# A minibinder against a cupin protein from Bacillus tropicus

Target, a cupin domain-containing protein: MKINKGSFILINLKEKEYPYEVHESAEEMIIAFQGSFVLETEIESVIIPEGSMITIPKGVKHRFGNESNALILVAFG

Starting binder, 92 residues: HLQYIKRPSSHLTTLIILKPYFERDVSKKVSKEDRKRVNELFDEAIKAVENNDKKSLLKSVRELKSVFKKLGSIAKDYEAVAKMILTVLKNQ

Predicted structure:
């Protein structure tokens, strides 16, 4: 597995439109530290409640939903 | 289909994840003494969250922050996460 060495990204998600992203070389791990966010893929929309972690597999196109309002932690793994 | 894992608190989820990331990415690059201290502090913090012990949690995360700061650039993101945890705890 390709590893993003020691990097954690703190993001304050606000309600707005987010572009789709995809990461081919690493899984993306996201923690909803404060608040909740929405994760949209090509096939589903999932609400990620506070206190949760989710892992997005390599190659999965995704974005945050526009109703997201959360402090999140992102790492690649 | 994507699945998430929810735990009783964001602090628990964060600490449980941060520990193995530190072990993978940092531990081999620091002294045996610092490795041992960080591992002990992670375990103390996780136990404190599980026991709903805010005093112990604050103490252990403050100590983690201090060690991460001492370790310098290799642990700067870990220090930032420790600061975030402390800020949120103080506002509770």
């Amino acid at each position: 597995m390709k590893i993003n060495k020691g990097s954690f990204i703190l993001i304050n998600l606000k309600e707005k439109e987010y572009p789709y992203e995809v990461h081919e070389s690493a899984e993306e791990m996201i923690i909803a530290f404060q608040g909740s966010f929405v994760l949209e893929t090509e096939i589903e929309s999932v609400i990620i409640p506070e206190g949760s972690m989710i892992t997005i597999p390599k190659g999965v196109k995704h974005r945050f939903g526009n109703e997201s309002n959360a402090l999140i932690l992102v790492a690649f793994g | 289909h994507l699945q998430y894992i929810k735990r009783p608190s964001s602090h628990l989820t964060t600490l449980i994840i941060l520990k193995p990331y530190f072990e993978r990415d940092v531990s081999k690059k620091v002294s045996k003494e610092d490795r041992k201290r960080v591992n002990e502090l992670f375990d103390e913090a996780i136990k404190a969250v599980e026991n709903n012990d805010k005093k112990s949690l604050l103490k252990s995360v403050r100590e983690l922050k201090s060690v991460f700061k001492k370790l310098g650039s290799i642990a700067k993101d870990y220090e930032a996460v420790a600061k975030m945890i402390l800020t949120v705890l103080k506002n509770q």

The site was a largely hydrophobic face formed by the target's strands, including Phe8, Ile31, Phe33, Met53 and Leu73. The binder laid its first and fourth helices across this face and paired a short strand with the target's backbone at Gly51 and Met53. All structures and outcomes here are a model's predictions, plausible but untested by experiment. Each variant was compared with the template, the best design up to that point.

## Around target Phe33

The first variant combined H1S and S10P. Binder His1 only grazed target Glu44, while Ser10 rested on target Phe33 and hydrogen-bonded to the backbone of Ala32, Phe33 and Gly51. The modelled interface improved, and both substitutions entered the template. Pro10 gave up the hydrogen bonds but packed against Phe33 and Gly51. Proline often suits the start of a helix, although a contribution from Ser1 cannot be excluded.

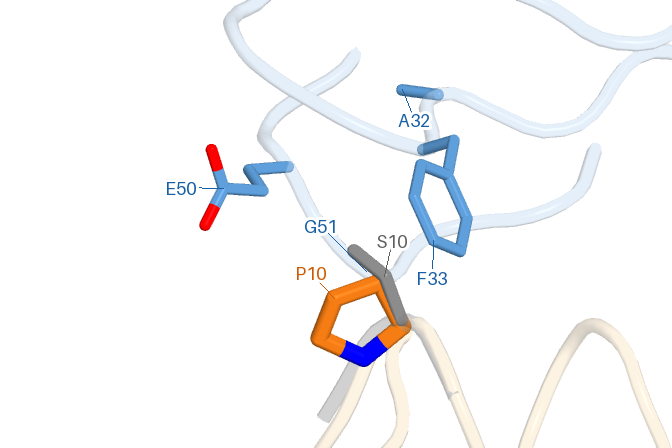
S10P beside target Ala32, Phe33 and Gly51, with the old side chain gray, the new one orange and target residues blue. These views use one predicted model apiece and draw its polar contacts as dashes; some don't hold up in repeat predictions, and the text doesn't count them.

H11Y replaced a binder histidine that also lay against target Phe33. It gave a predicted gain and was kept. Tyr11 had the same partner, so its larger, less polar ring may simply have covered the phenylalanine better.

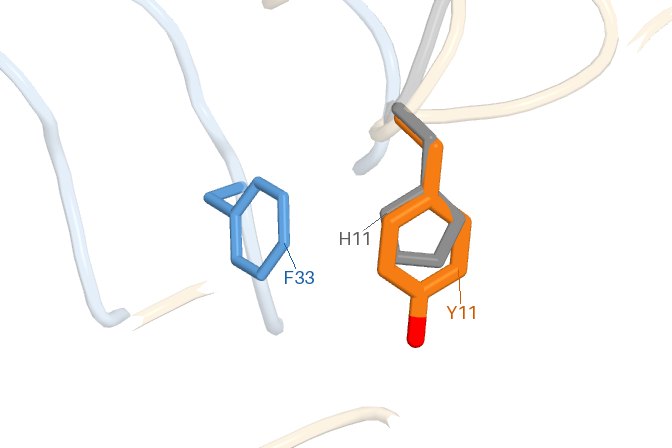
H11Y next to target Phe33.

P10D and D25Q altered the binder's new proline, on target Phe33 and Gly51, and its Asp25, on target Gly6. The predicted loss was large, and no reliable binding arrangement emerged. A charge may be costly against Phe33, but either substitution could have been responsible.

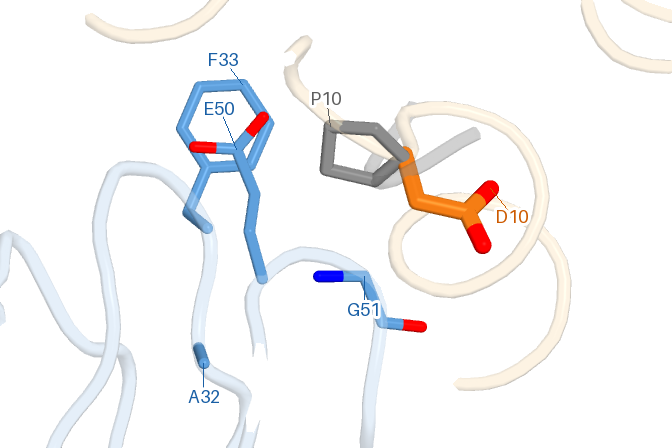
P10D, overlaid on the earlier design's pose, near target Ala32, Phe33, Glu50 and Gly51.

## The two helices and the target's strands

Y11W and V81I enlarged binder residues touching target Phe33 and Leu73, respectively. Together they were predicted to diminish binding sharply. Trp11 stayed on Phe33 and Ile81 additionally reached target Phe8, but binder Arg7 lost its backbone bond to target Gly51. The extra bulk may have displaced the binder.

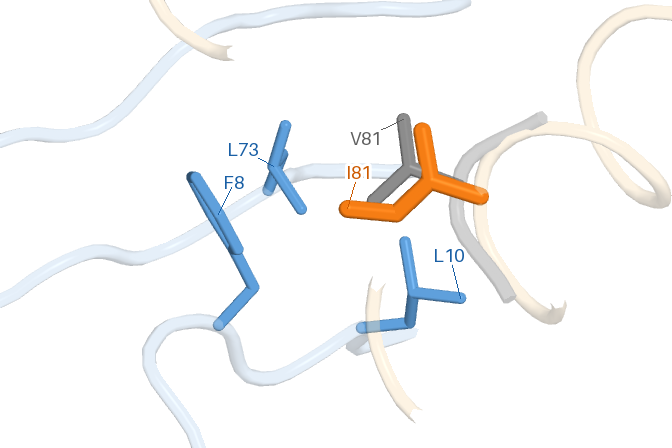
V81I among target Phe8, Leu10 and Leu73.

In the S9A and Y78I variant, the replaced binder serine had scarcely met target Gly51, whereas the tyrosine had packed on target Phe8. The pair was predicted to be highly deleterious. The binder could not be placed with confidence, so no contacts explain the result; losing a ring beside Phe8 is one possibility.

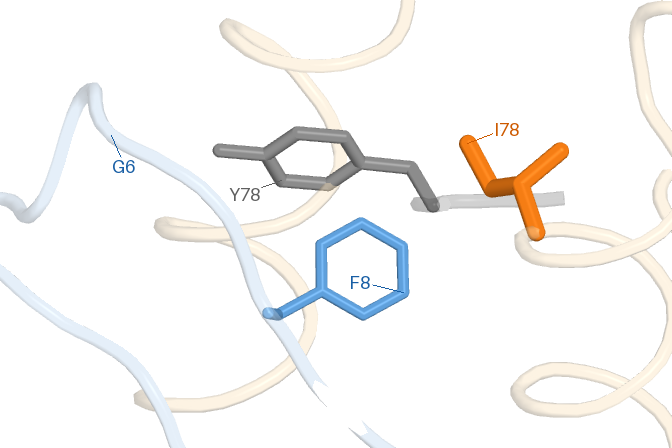
Y78I near target Gly6 and Phe8.

R24L and I85A replaced a binder arginine hydrogen-bonded to the backbone of target Phe76 and an isoleucine lying on target Phe33. The modelled interface deteriorated badly. Leu24 made no lasting contact and Ala85 hardly reached Phe33, so the lost bond, the lost packing or both probably mattered.

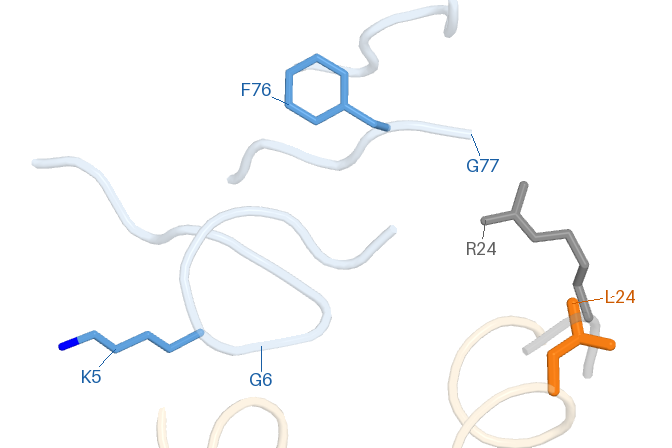
R24L near target Lys5, Gly6, Phe76 and Gly77.

T13S and I17L changed two binder residues that shared target Ile31 and Met53; Thr13 also bonded to the backbone of target Gly51, and Ile17 touched target Met29. The combination was predicted to be neutral and was not retained. Ser13 preserved the hydrogen bond, Leu17 met target Phe8 and Ile31, and binder Tyr21 gained contacts that may have offset the lost packing on Met53.

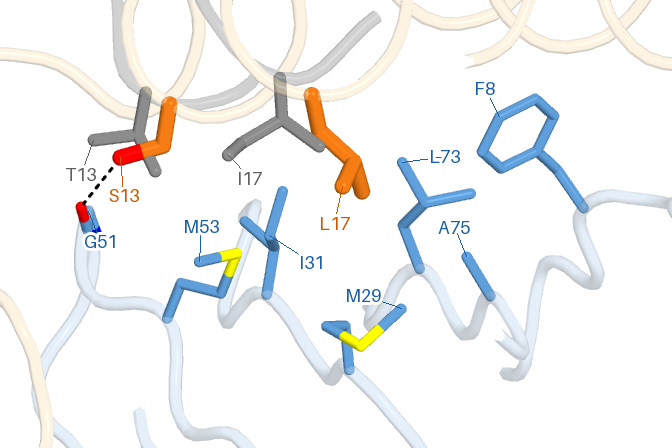
T13S and I17L with target Phe8, Met29, Ile31, Gly51 and Met53.

I17P, at the same binder position over target Met29, Ile31 and Met53, came with Y78H, opposite target Phe8. Predicted binding hardly changed, and the template stood. Pro17 touched only Met29, while His78 kept a ring against Phe8. Position 17 thus seemed permissive, even though proline usually strains a helix.

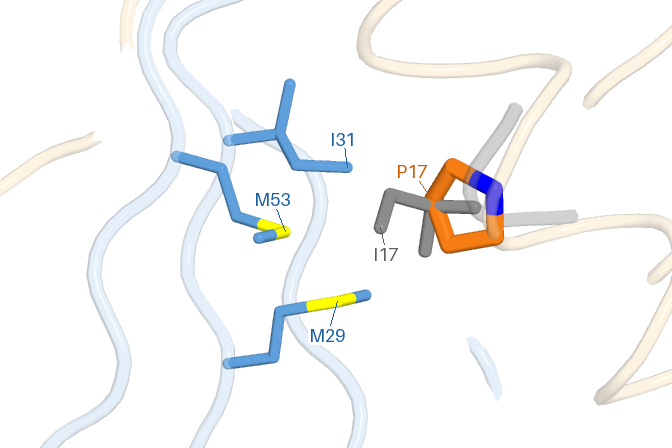
I17P facing target Met29, Ile31 and Met53.

## The paired strand

I5V shortened a binder residue that both packed on target Met53 and hydrogen-bonded to it, backbone to backbone. The substitution was predicted to be harmless, without earning a place in the template. Val5 lost the packing but kept the bond, suggesting that the backbone pairing mattered more.

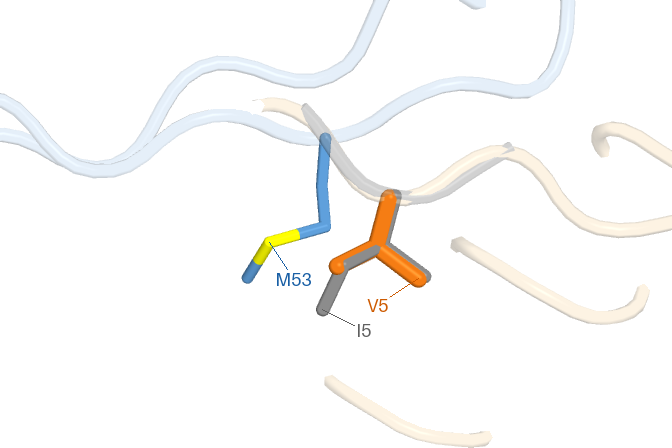
I5V beside target Met53.

With K6P, the binder exchanged a lysine lying along target Pro49 and Ser52. A predicted loss followed. Pro6 found no stable partner, binder Leu2 lost its bond to target Glu44, and binder Tyr4 left target Val46 and Ile54. Proline is rigid and lacks a backbone NH, so it probably distorted the strand and the preceding loop.

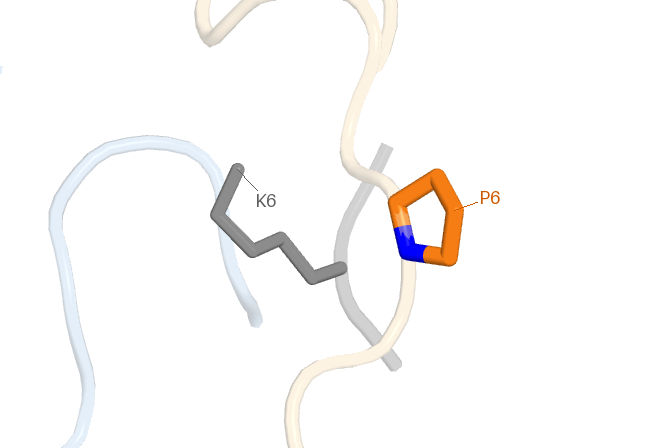
K6P, with the old binder overlaid on the new pose and no target residue near enough to draw.

## Helix contacts from target Phe8 to Phe33

Y11A and D77L replaced the binder's tyrosine on target Phe33 and an aspartate hydrogen-bonded to the backbone of target Phe8. This variant was predicted to be very harmful. Ala11 no longer held any contact, and Leu77 touched Phe8 but could not form the bond. Either loss could account for the outcome.

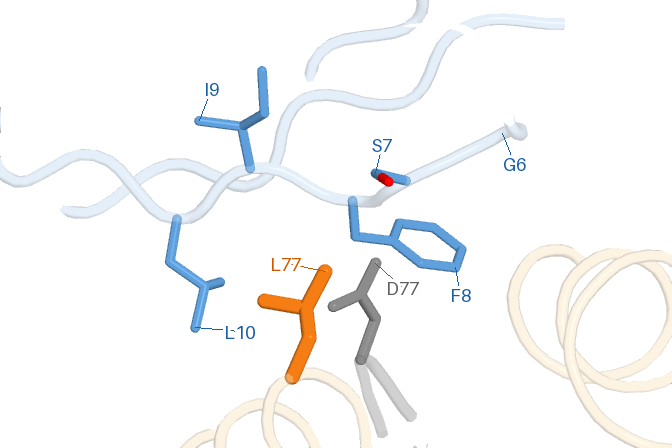
D77L alongside target Ser7, Phe8, Ile9 and Leu10.

I17L returned with Y21F. In the template, binder Ile17 touched target Met29, Ile31 and Met53, and binder Tyr21 touched target Phe8 and Ala75. The pair was predicted to boost binding, and both were carried forward. Leu17 kept Ile31 and Met53, while Phe21 added target Met29, Phe76 and Gly77. Without its hydroxyl, the ring may have settled further into this nonpolar patch. The earlier neutral variant containing I17L points toward Y21F, though it was never tested alone.

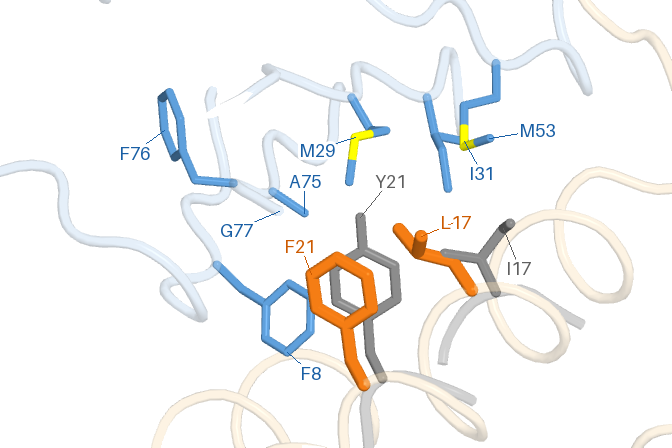
Y21F and I17L with target Phe8, Met29, Ile31, Met53, Ala75 and Phe76.

P10L and T13V changed the binder's proline on target Phe33 and Gly51 and its threonine, which touched target Ile31 and bonded to Gly51. The result was a large predicted loss. Leu10 reached Ile31 as well, but Val13, lacking a hydroxyl, merely packed on target Met53, and binder Leu17 lost both its partners. Crowding and the missing bond may each have unseated the helix.

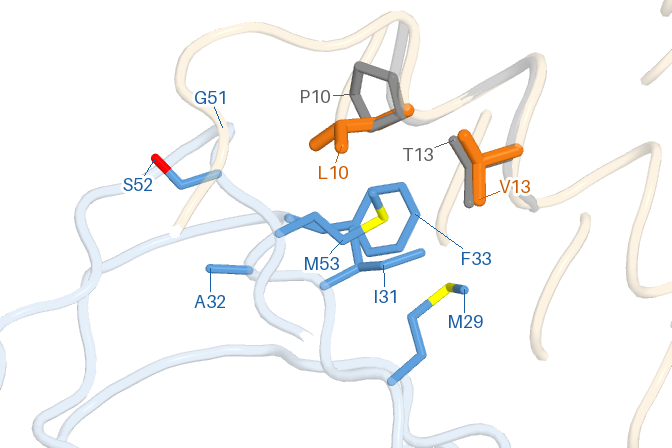
P10L and T13V near target Ile31, Phe33, Gly51 and Met53, with the old binder overlaid on the new pose.

## Binder position 5 and its surroundings

I5F was paired with R24M. Binder Ile5 bonded to the backbone of target Met53, and Arg24 to that of target Gly77, close to the like charge of target Lys5. The modelled interface deteriorated severely. Phe5 preserved the strand bond, whereas Met24 had no persistent contact. As with R24L, losing the arginine's hydrogen bond is a plausible but unisolated cause.

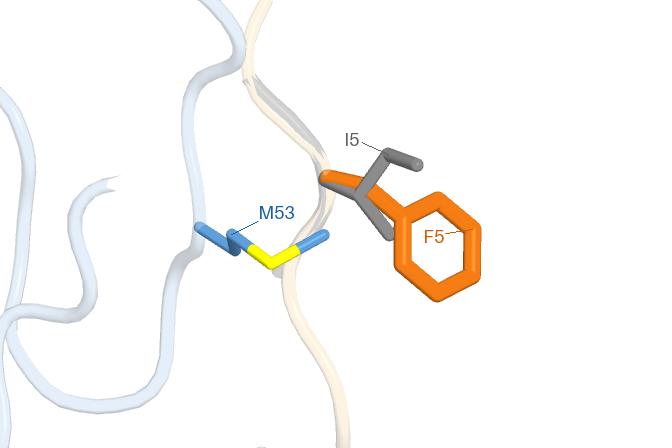
I5F beside target Met53.

I5M and F21L altered the same strand residue and the binder's ring on target Phe8, Met29, Ala75, Phe76 and Gly77. They were predicted to diminish binding. Met5 kept its backbone bond, but Leu21 reached only Phe8, and binder Arg7 lost its bond to target Gly51. Leucine probably covered the patch less fully than a ring.

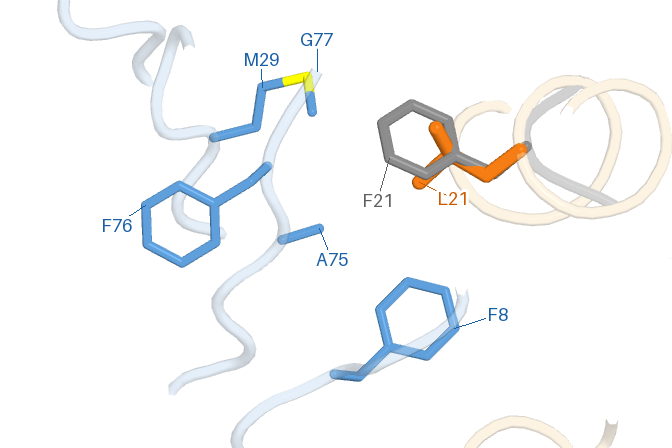
F21L opposite target Phe8, Met29, Ala75, Phe76 and Gly77.

Q3Y and I5L replaced binder Gln3, which brushed target Ile54 and Thr55, and Ile5, paired with target Met53. The combination was predicted to be deleterious. Tyr3 packed on Thr55 and bonded to its backbone, and Leu5 stayed paired, but the bonds from binder Leu2 to target Glu44 and binder Arg7 to target Gly51 disappeared. The strand seemed to gain one attachment at the expense of others.

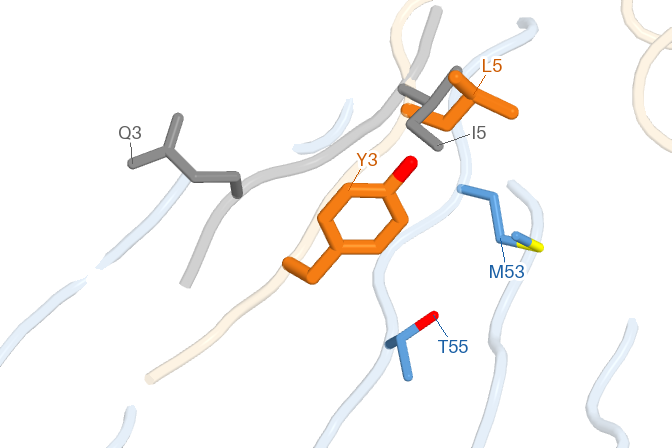
Q3Y and I5L beside target Met53 and Thr55.

## What the target wants from a binder

The best design carried H1S, S10P, H11Y, I17L and Y21F. It had a confidently modelled interface and a large predicted gain over the start.

Its sequence: SLQYIKRPSPYLTTLILLKPFFERDVSKKVSKEDRKRVNELFDEAIKAVENNDKKSLLKSVRELKSVFKKLGSIAKDYEAVAKMILTVLKNQ

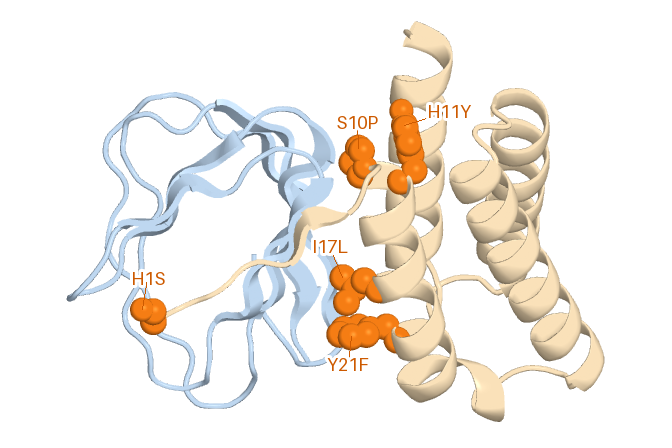
The final complex, with the target pale blue, the binder pale orange and the side chains changed from the start as orange spheres.

The predictions favored nonpolar cover for the target's two phenylalanines at positions 8 and 33. Target Phe33 was enclosed by binder Pro10, Tyr11, Thr14, Met84, Ile85 and Val88, with tyrosine preferred to histidine at 11. Target Phe8 was met by binder Leu18, Phe21 and a ring at 78, where histidine also served. Binder position 17, over target Ile31 and Met53, accepted several nonpolar side chains.

The favored designs also hydrogen-bonded to the target's backbone, through a small hydroxyl side chain at binder position 13, arginine at 24 and aspartate at 77. Their strand paired through binder residues 5 and 7, with isoleucine or valine at 5, while binder Leu2 and Tyr4 covered target Ile54.

The predictions argued against proline at binder position 6. More tentatively, because the substitutions came in pairs, they disfavored nonpolar replacements at 13, 24 and 77, charge or bulk at 10, tryptophan at 11, extra bulk at 81, alanine at 11 or 85, and loss of the ring at 21 or 78.